# Computational notebook: nanobody edits against TonB

The target is the energy transducer TonB from Erythrobacter sp. EC-HK427.

Target sequence: MASPLDTQSLATRIIGSYPSQAMRAGQEGTVGVQVTISTTGSVTRCVVTSSSGYPILDAAACDVMERHAVFAPARNRAGDPVEGLFSTSVTYALD

Starting nanobody sequence: EVQLVESGGGLVQPGGSLRLSCAASGVTFSTYYVGWFRQAPGKGREFVATHRRGRYGDRTNYADSVKGRFTISRDNAGNSVYLQMNSLRAEDTAVYYCLFTELTGGRATLTNPYWGQGTQVTVSS

The two are predicted to dock like this:
């Protein structure tokens, strides 16, 4: 199973991903996403599995995961890295 | 452990009303973000209504397709959330899910929301 690395750095990037237009418009929500993780631990695909109701927030969540998330790759029984999936959510809330 | 149980779904005629309930157990009340999402066959799960307690008051939000017809509410203890659905239409047919997630600070965070099992709403003659 793929597992996230450097979660403190990712947390900082997620804070910066809140789009300014969405903040000015008062838009909030939770975006459910599923990412595909390569054999080297990078994100190669992000899919929105649960929409926040705001396309700009949905896009921001996938973009930050694609650009900045790093994982320990999944491994088979022999210990070889294989492609994996990871599901998480990003919540955008003003306050 | 946190568990969410939805109830109140069923079959109703167009123009009718239903009230959905979501009871939570195993939570400690704090700044939970709560809401209702729905999933029609062959479609993705989509936002319907959300409610959160904020530092300066409660905030609610509704999908455009349900504004004026649906009302989200929450009991004062924060253990249950409700969705009053009026003037129901065929396009409201879906499985409805409640969601709870804890807000842990910051304007954007990774979260691990709790989802209920879903309750079916069918609007048909």
């Amino acid at each position: 199973m793929a597992s996230p690395l450097d979660t403190q750095s990712l947390a900082t990037r997620i804070i910066g991903s809140y789009p300014s237009q969405a903040m000015r418009a008062g838009q909030e929500g939770t975006v459910g996403v599923q990412v595909t993780i390569s054999t080297t631990g990078s994100v190669t695909r992000c899919v929105v599995t649960s929409s926040s109701g705001y396309p700009i927030l949905d896009a921001a969540a996938c973009d930050v995961m694609e650009r900045h998330a790093v994982f320990a790759p999944a491994r088979n029984r022999a210990g070889d890295p294989v492609e994996g999936l990871f599901s998480t959510s990003v919540t955008y809330a003003l306050d | 452990e946190v568990q969410l149980v939805e109830s109140g779904g069923g079959l109703v005629q167009p123009g009718g009303s239903l009230r959905l309930s979501c009871a939570a157990s195993g939570v400690t009340f704090s700044t939970y973000y709560v809401g209702w999402f729905r999933q029609a066959p062959g479609k993705g799960r989509e936002f319907v209504a959300t409610h959160r307690r904020g530092r300066y008051g409660d905030r609610t939000n509704y999908a455009d397709s349900v504004k004026g017809r649906f009302t989200i509410s929450r009991d004062n203890a924060g253990n249950s959330v409700y969705l009053q659905m009026n003037s129901l239409r065929a396009e409201d047919t879906a499985v409805y899910y409640c969601l709870f997630t804890e807000l842990t600070g910051g304007r954007a965070t990774l979260t691990n929301p709790y989802w209920g099992q879903g309750t079916q709403v069918t609007v048909s003659s």

Every structure and every binding effect described here was computed, and none was measured at the bench; residues are numbered sequentially along each chain.

## Trial 1: Y33L with R59S

In the Y33L and R59S variant, the bond with the target was predicted to be far weaker than in the starting design, which stayed the current lead. The binder's Y33, in CDR1, had rested against the target's G29, and R59, in CDR2, had formed a salt bridge with the target's E28. With L33 and S59, the model gave neither residue a reliable placement. Serine carries no charge, so losing the attraction to E28 probably contributed, but the edits came together and their shares cannot be separated.

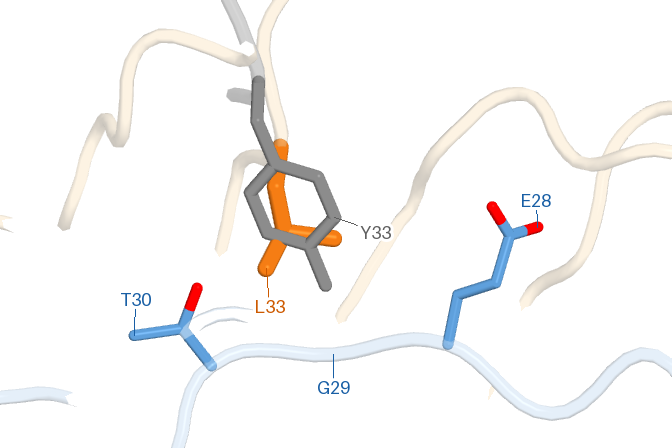
Close-up of Y33L, with the old side chain in gray, the new one in orange and the target's E28, G29 and T30 in blue. These views use one predicted model apiece and draw its polar contacts as dashes; the text counts only contacts that most of the models share.

## Trial 2: L99I with T101V

What L99I and T101V produced together, where the target is concerned, was tighter predicted binding, by a plain margin. Both binder residues lie in CDR3. L99 had no lasting contact with the target, and I99 came only marginally near T30. T101 had made slight contact with T30 and T91, whereas V101 settled firmly against T91. Valine's nonpolar side chain may suit that contact better than threonine's partly polar one, though no variant tested either edit alone. Both were carried forward, so the new lead had I99 and V101.

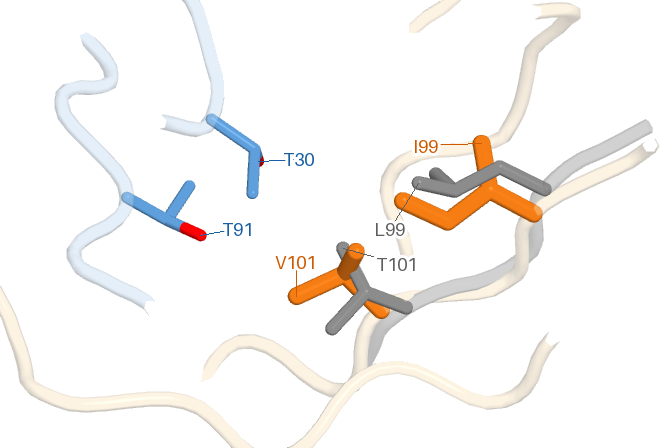
Close-up of T101V and L99I, with the target's T30 and T91.

## Trial 3: P113H

Entry P113H, predicted effect: strongly unfavorable for binding. The current lead kept its proline. P113 sits near the end of CDR3, where it had lain against the target's S89. In the variant, H113 had no dependable position at the interface. Histidine is larger than proline and more polar, and it may not have fitted the same space beside S89. One lost contact seems a thin explanation for so large a drop, so the cause remains partly open.

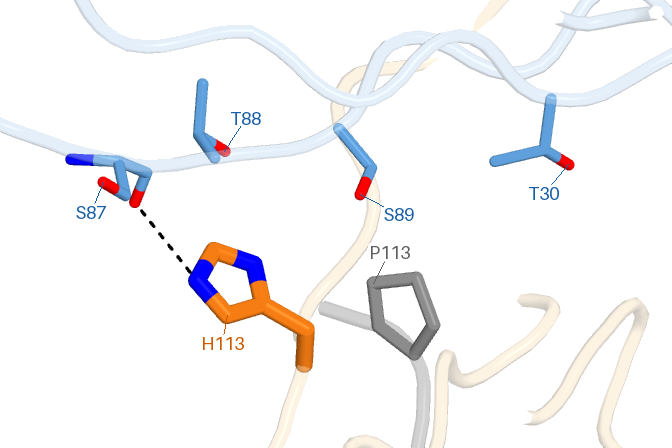
Close-up of P113H, with the target's T30, S87, T88 and S89.

## Trial 4: T109I

Variant T109I behaved in the predictions as a badly compromised binder, and T109 stayed in the current lead. This CDR3 residue had been joined to the target's T91 by a hydrogen bond running from backbone to backbone. I109 kept that same bond, so the listed contacts do not explain the large loss. One possibility is that isoleucine's bulkier side chain was poorly accommodated here, but the contacts offer no direct sign of it.

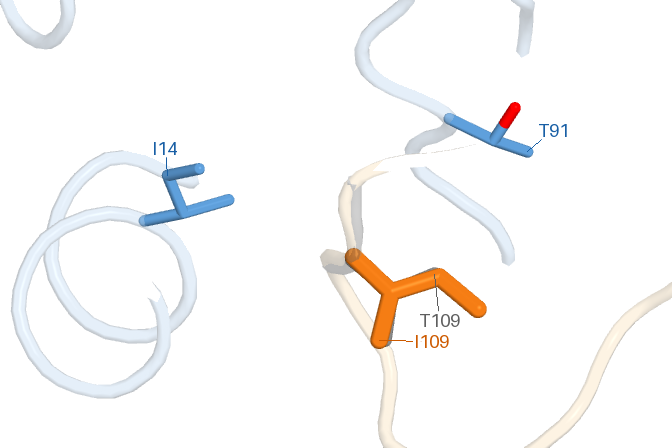
Close-up of T109I, with the target's I14 and T91.

## Trial 5: R59S

Against the target, R59S made for a worse binder by prediction, and the current lead was unchanged. In that lead, the CDR2 arginine held the target's E28 through a salt bridge and close packing, and its side chain also formed a hydrogen bond to the backbone of G26. S59 retained only a hydrogen bond to E28. The likely reason is charge: arginine is positive and glutamate negative, while serine is neutral and much shorter. Here the edit stood alone, so the loss belongs to position 59.

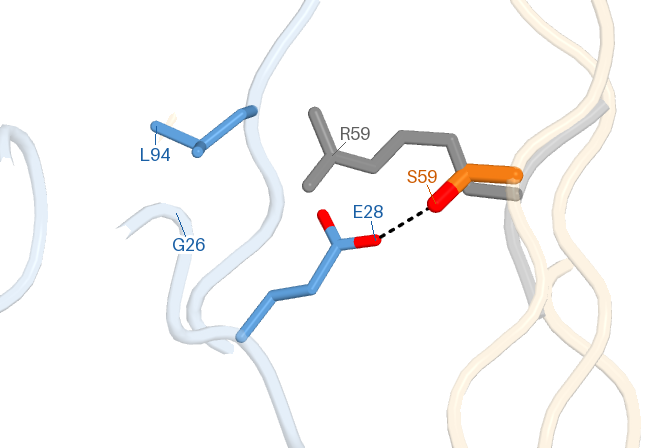
Close-up of R59S, with the target's G26, E28 and L94.

## Trial 6: R107G with L110G

R107G and L110G together rendered the binder far less potent, by prediction, at binding the target. Neither glycine entered the current lead. Both positions are in CDR3. R107 had lain against the target's Y18 and shared a backbone-to-backbone hydrogen bond with A93, while L110 had nestled against L10 and I14. The model placed neither glycine with any confidence. Glycine has no side chain to fill the space of an arginine or a leucine, which probably cost those contacts, but the trial cannot say which position mattered more.

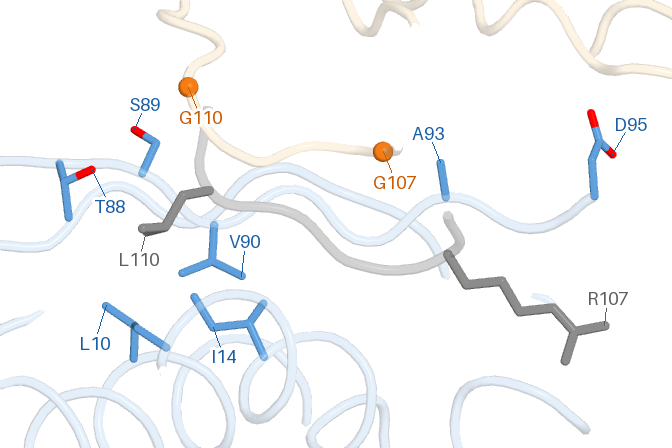
Close-up of R107G and L110G, the variant laid onto the earlier design's pose, with the target's L10, I14, T88, S89, V90, A93 and D95.

## Trial 7: T109A

In the T109A variant, the bond with the target was predicted to be stronger than in the current lead, and A109 was carried forward. The backbone-to-backbone hydrogen bond between this CDR3 position and the target's T91 persisted through the edit. Elsewhere, the binder's R107 gained a contact with M23, while R59 lost its hydrogen bond to the backbone of G26. These shifts point in opposite directions and do not settle the matter. A plausible inference is that a small side chain sits more comfortably at 109.

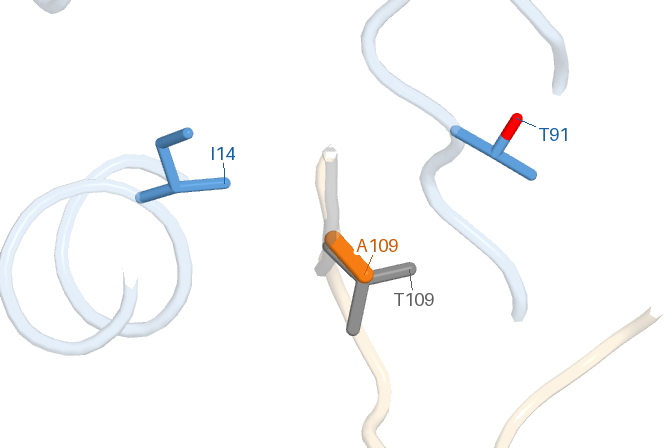
Close-up of T109A, with the target's I14 and T91.

## Trial 8: R59S

What R59S produced on this newer lead, where the target is concerned, was much weaker predicted binding. R59 therefore stayed. The arginine had bridged to the target's E28 and rested against L94; S59 had only a hydrogen bond to E28. The binder's R52, also in CDR2, lost its contact with A93. As before, a neutral, short serine probably could not stand in for a long, positively charged side chain facing an acidic residue.

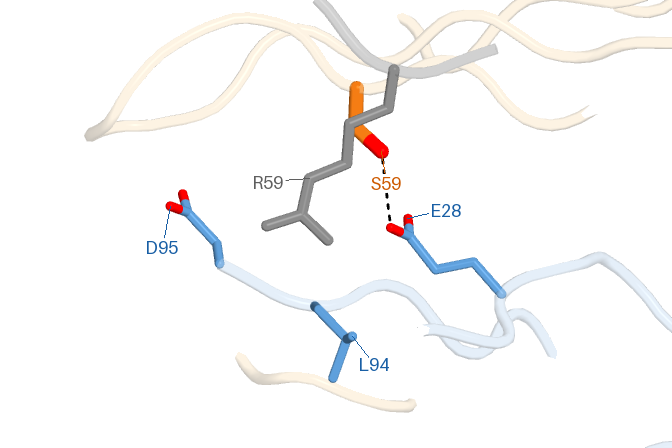
Close-up of R59S, with the target's E28, L94 and D95.

## Trial 9: G106Q

Entry G106Q, predicted effect: favorable for binding, by a plain margin. Q106 joined the current lead. G106, in CDR3, had made no more than a faint contact with the target's A93. The glutamine lay against I15 instead. Glycine has no side chain to offer, so the gain probably reflects the added reach of glutamine, whose carbon chain can cover a nonpolar neighbor.

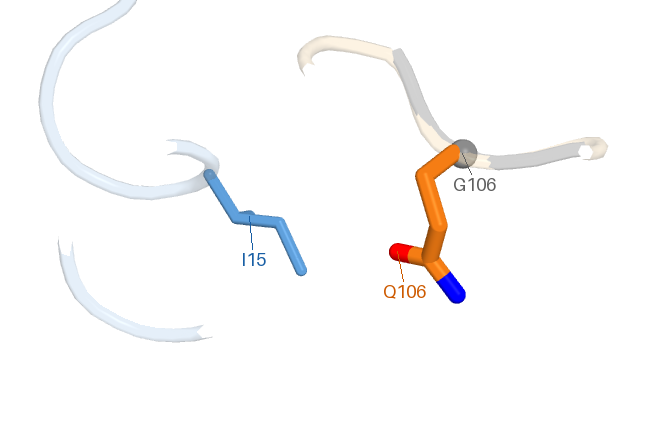
Close-up of G106Q, with the target's I15.

## Trial 10: T31N

Variant T31N behaved as a binder predicted to be equivalent to the current lead, which kept T31. This CDR1 residue had no steady contact with the target, and neither did N31. Threonine and asparagine are both polar and uncharged, and with nothing on the target for either to hold, a flat result is unsurprising.

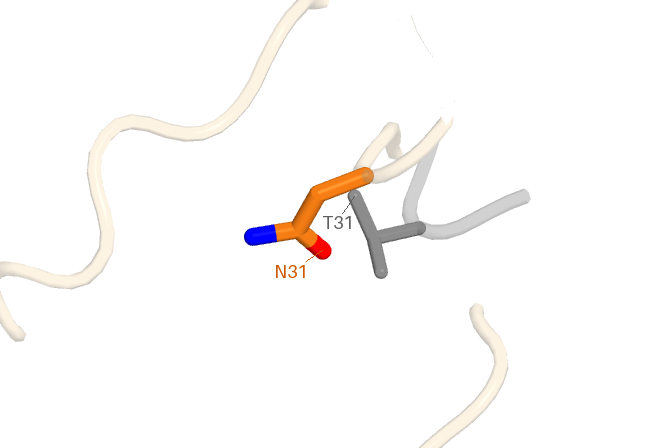
Close-up of T31N, with no target residue close enough to be drawn.

## Trial 11: Y33E with L110H

Against the target, Y33E and L110H together made for a worse binder by prediction, and neither entered the current lead. In CDR1, Y33 had rested against the target's G29, while E33 made only passing contact with T30. In CDR3, L110 had lain against I14; H110 kept that contact, added T88, and formed a hydrogen bond to T88. The extra polar contact evidently did not offset the pair's overall cost. Replacing two largely nonpolar surfaces with more polar ones may have hurt, but the trial does not show at which position.

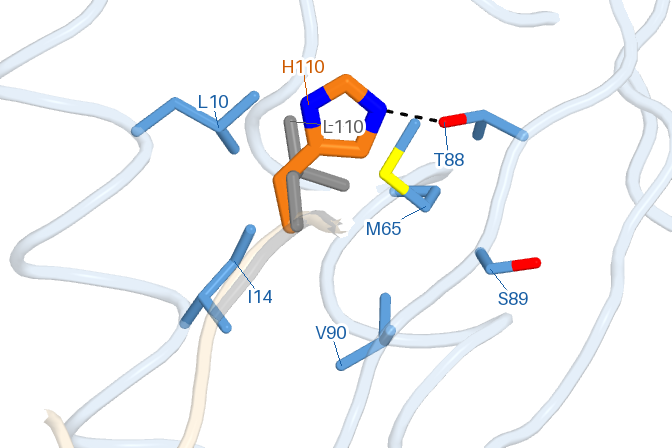
Close-up of L110H, with the target's L10, I14, M65, T88, S89 and V90.

## Trial 12: R107P with A109V

R107P and A109V together rendered the binder far less potent, in the computed ranking, at binding the target. The current lead kept R107 and A109. Through these CDR3 residues it had held the target's Y18 by side-chain packing, and A93 and T91 by backbone-to-backbone hydrogen bonds. Neither P107 nor V109 could be placed reliably. Proline is rigid and lacks arginine's long, charged side chain, which may have disrupted this stretch, though valine's added bulk could also have contributed.

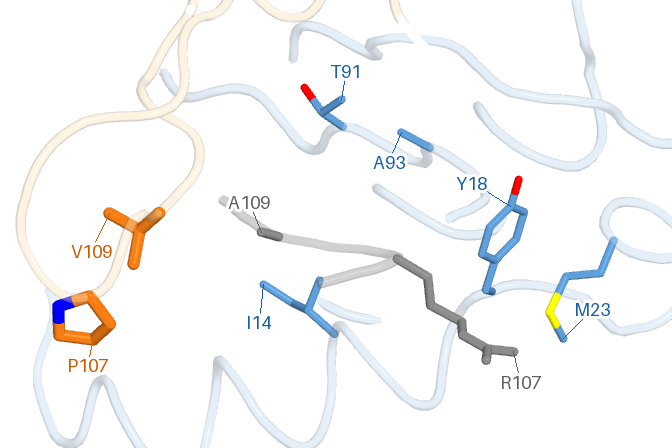
Close-up of R107P and A109V, the variant laid onto the earlier design's pose, with the target's I14, Y18, M23, T91 and A93.

## Trial 13: T104S

In the T104S variant, the bond with the target was predicted to be about as strong as in the current lead, and T104 was retained. This CDR3 residue had no steady contact with the target before the edit, and S104 had none after it. Serine keeps threonine's hydroxyl and loses only a methyl group, a small change at a position that appears to do little directly at the interface.

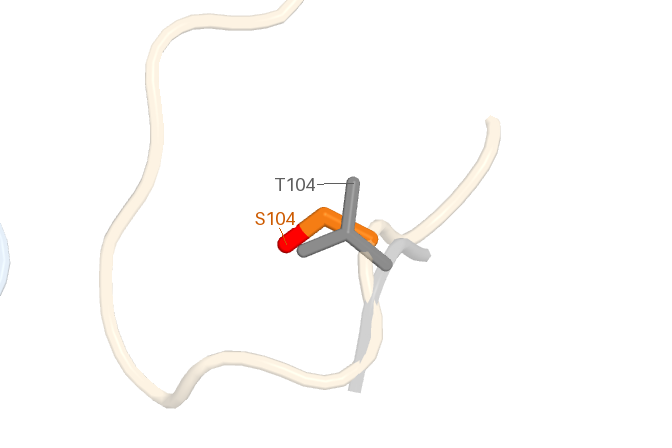
Close-up of T104S, with no target residue close enough to be drawn.

## Trial 14: Y33F with L110N

What Y33F and L110N produced together, where the target is concerned, was much weaker predicted binding. The current lead kept both original residues. F33 actually had more neighbors than Y33, touching the target's E28, G29, T91 and A93 rather than G29 alone. N110 kept the leucine's contact with I14, and its side chain added a hydrogen bond to the backbone of S89. On paper the contacts grew, so they do not explain the loss. A polar asparagine in place of a nonpolar leucine beside I14 is a possible cause, but the pair leaves this unproven.

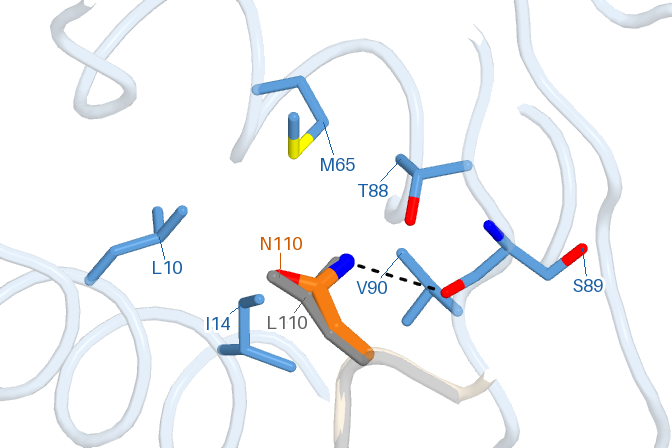
Close-up of L110N, with the target's L10, I14, M65, T88, S89 and V90.

## Trial 15: T111I

Entry T111I, predicted effect: strongly unfavorable for binding. T111 stayed in the current lead. This CDR3 threonine had shared a backbone-to-backbone hydrogen bond with the target's S89, while also packing against T91 and hydrogen bonding to it. I111 had no reliable placement. Isoleucine's side chain cannot form a hydrogen bond, so the link to T91 was probably part of what was lost.

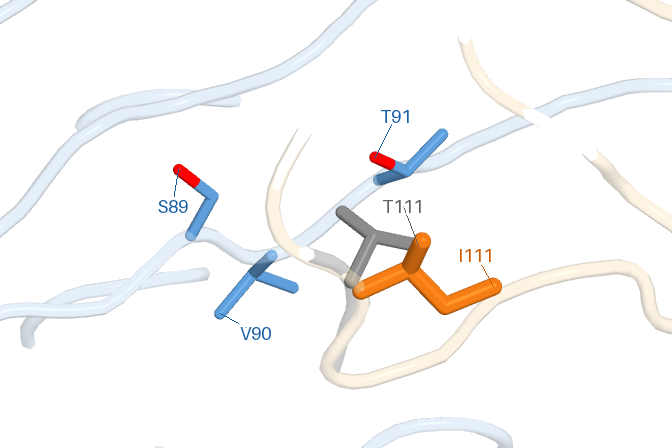
Close-up of T111I, with the target's S89, V90 and T91.

## Trial 16: L110S

Variant L110S behaved as a compromised binder in the predictions, and the current lead kept its leucine. L110, in CDR3, had lain against the target's I14. S110 gave up that contact and formed a hydrogen bond to T88 instead. The inference is that a small, polar side chain could not replace the nonpolar surface leucine offered to I14. With no second edit present, this loss can be assigned to position 110.

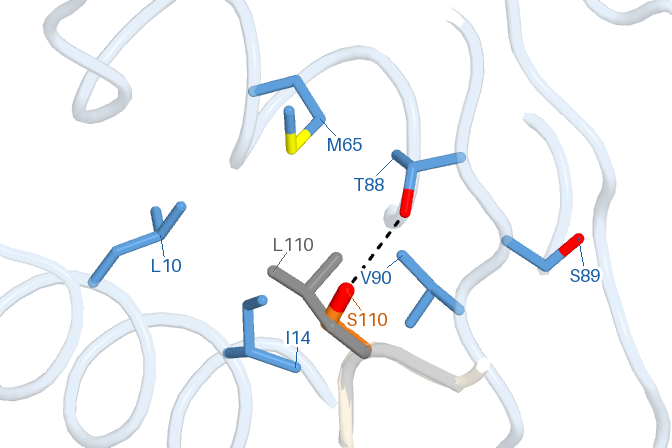
Close-up of L110S, with the target's L10, I14, M65, T88, S89 and V90.

## Trial 17: A109I

Against the target, A109I made for a worse binder by prediction, so A109 was retained. The backbone-to-backbone hydrogen bond with the target's T91 survived, and the binder's R59 even gained a hydrogen bond to the backbone of G26. The contacts therefore do not account for the decline. Isoleucine is much bulkier than alanine, and crowding at this CDR3 position is a reasonable but unconfirmed explanation.

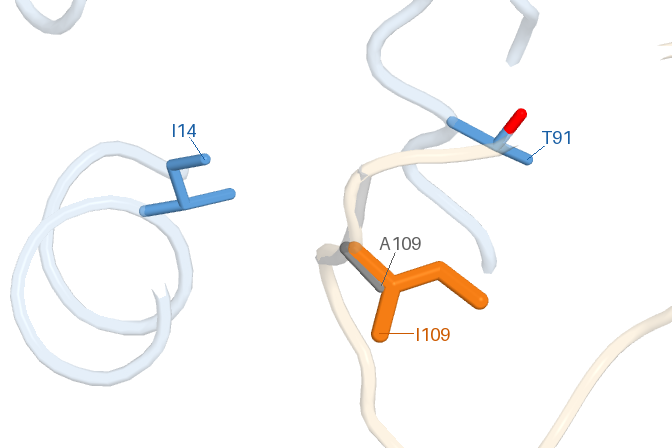
Close-up of A109I, with the target's I14 and T91.

## Trial 18: R107K

R107K rendered the binder neither more nor less potent, by prediction, at binding the target, and the current lead kept R107. The arginine had lain against the target's Y18 and shared a backbone-to-backbone hydrogen bond with A93. K107 preserved both and also reached I15 and M23. Lysine and arginine are both long and positively charged, which probably explains why one could replace the other at so little cost.

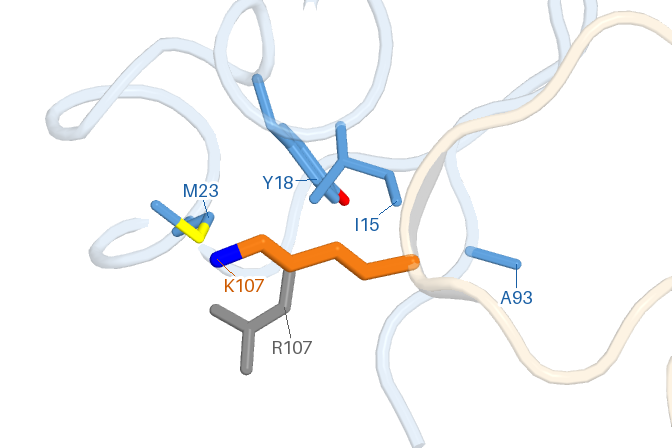
Close-up of R107K, with the target's I15, Y18, M23 and A93.

## Trial 19: Y33I

In the Y33I variant, the bond with the target was predicted to be stronger than in the current lead, by a plain margin, and I33 was carried forward. The CDR1 tyrosine had rested against the target's G29. I33 gave up that contact for only light ones with T91 and A93. The listed contacts thus became weaker while the prediction improved, and they do not explain the result. Isoleucine's nonpolar character may suit this spot, but that is a tentative reading.

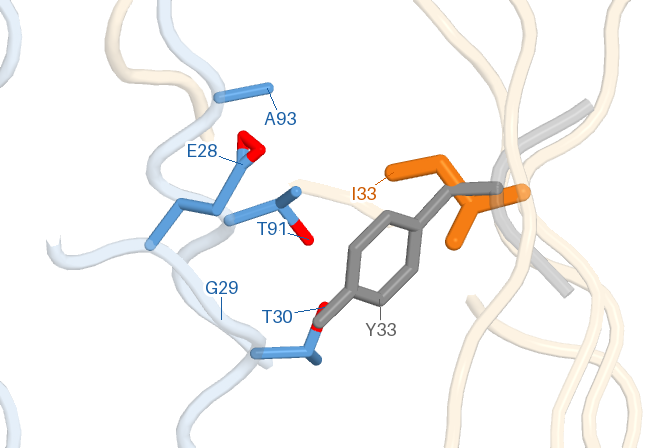
Close-up of Y33I, with the target's E28, G29, T30, T91 and A93.

## The final design

The last lead was the best overall, and its binding was predicted to be far stronger than that of the starting design. It carried Y33I, L99I, T101V, G106Q and T109A.

Final nanobody sequence: EVQLVESGGGLVQPGGSLRLSCAASGVTFSTYIVGWFRQAPGKGREFVATHRRGRYGDRTNYADSVKGRFTISRDNAGNSVYLQMNSLRAEDTAVYYCIFVELTGQRAALTNPYWGQGTQVTVSS

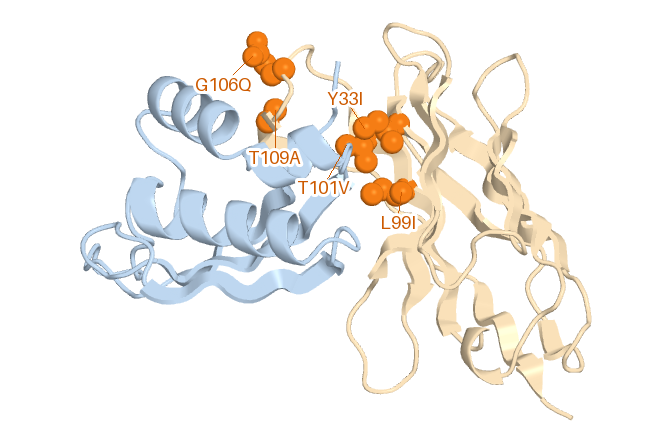
The whole final complex, with the target in pale blue, the binder in pale orange and the side chains that differ from the start as orange spheres.

## What this target wants from a binder

The predictions favor a CDR3 that runs along the target's S89 to A93 stretch, joined to it by backbone hydrogen bonds from 107, 109 and 111. Side chains then decide how well that arrangement is served. Position 109 favored small alanine over threonine, and isoleucine did worse on both backgrounds. Position 111 favored threonine, which can both pack and hydrogen bond at T91; isoleucine was costly. Proline was favored over histidine at 113, beside S89.

Position 110 calls for a nonpolar side chain against I14. Serine alone weakened the predicted binding, and glycine, histidine and asparagine appeared only in losing pairs. At 107, a long, positive side chain is favored, with arginine and lysine about equal; glycine and proline fared badly, but always alongside another edit. Glutamine at 106 was favored over glycine, reaching I15. Valine at 101, against T91, came with isoleucine at 99, so their separate value is unknown.

In CDR2, the acidic E28 wants a positive partner. Arginine at 59 was favored over serine each time that edit stood alone. R52 also bridges to E28 in the final model, but it was never varied. The same caution applies to the framework residues F37, R45 and F47, which meet the target around S50 to G53.

At 33, isoleucine was favored over tyrosine for reasons the contacts leave unclear; leucine, glutamate and phenylalanine were tried only in losing pairs. The single swaps at 31 and 104, both away from the target, made little difference. Overall, the predictions advise against removing the positive charge facing E28, placing a small polar residue against I14, or adding bulk at 109.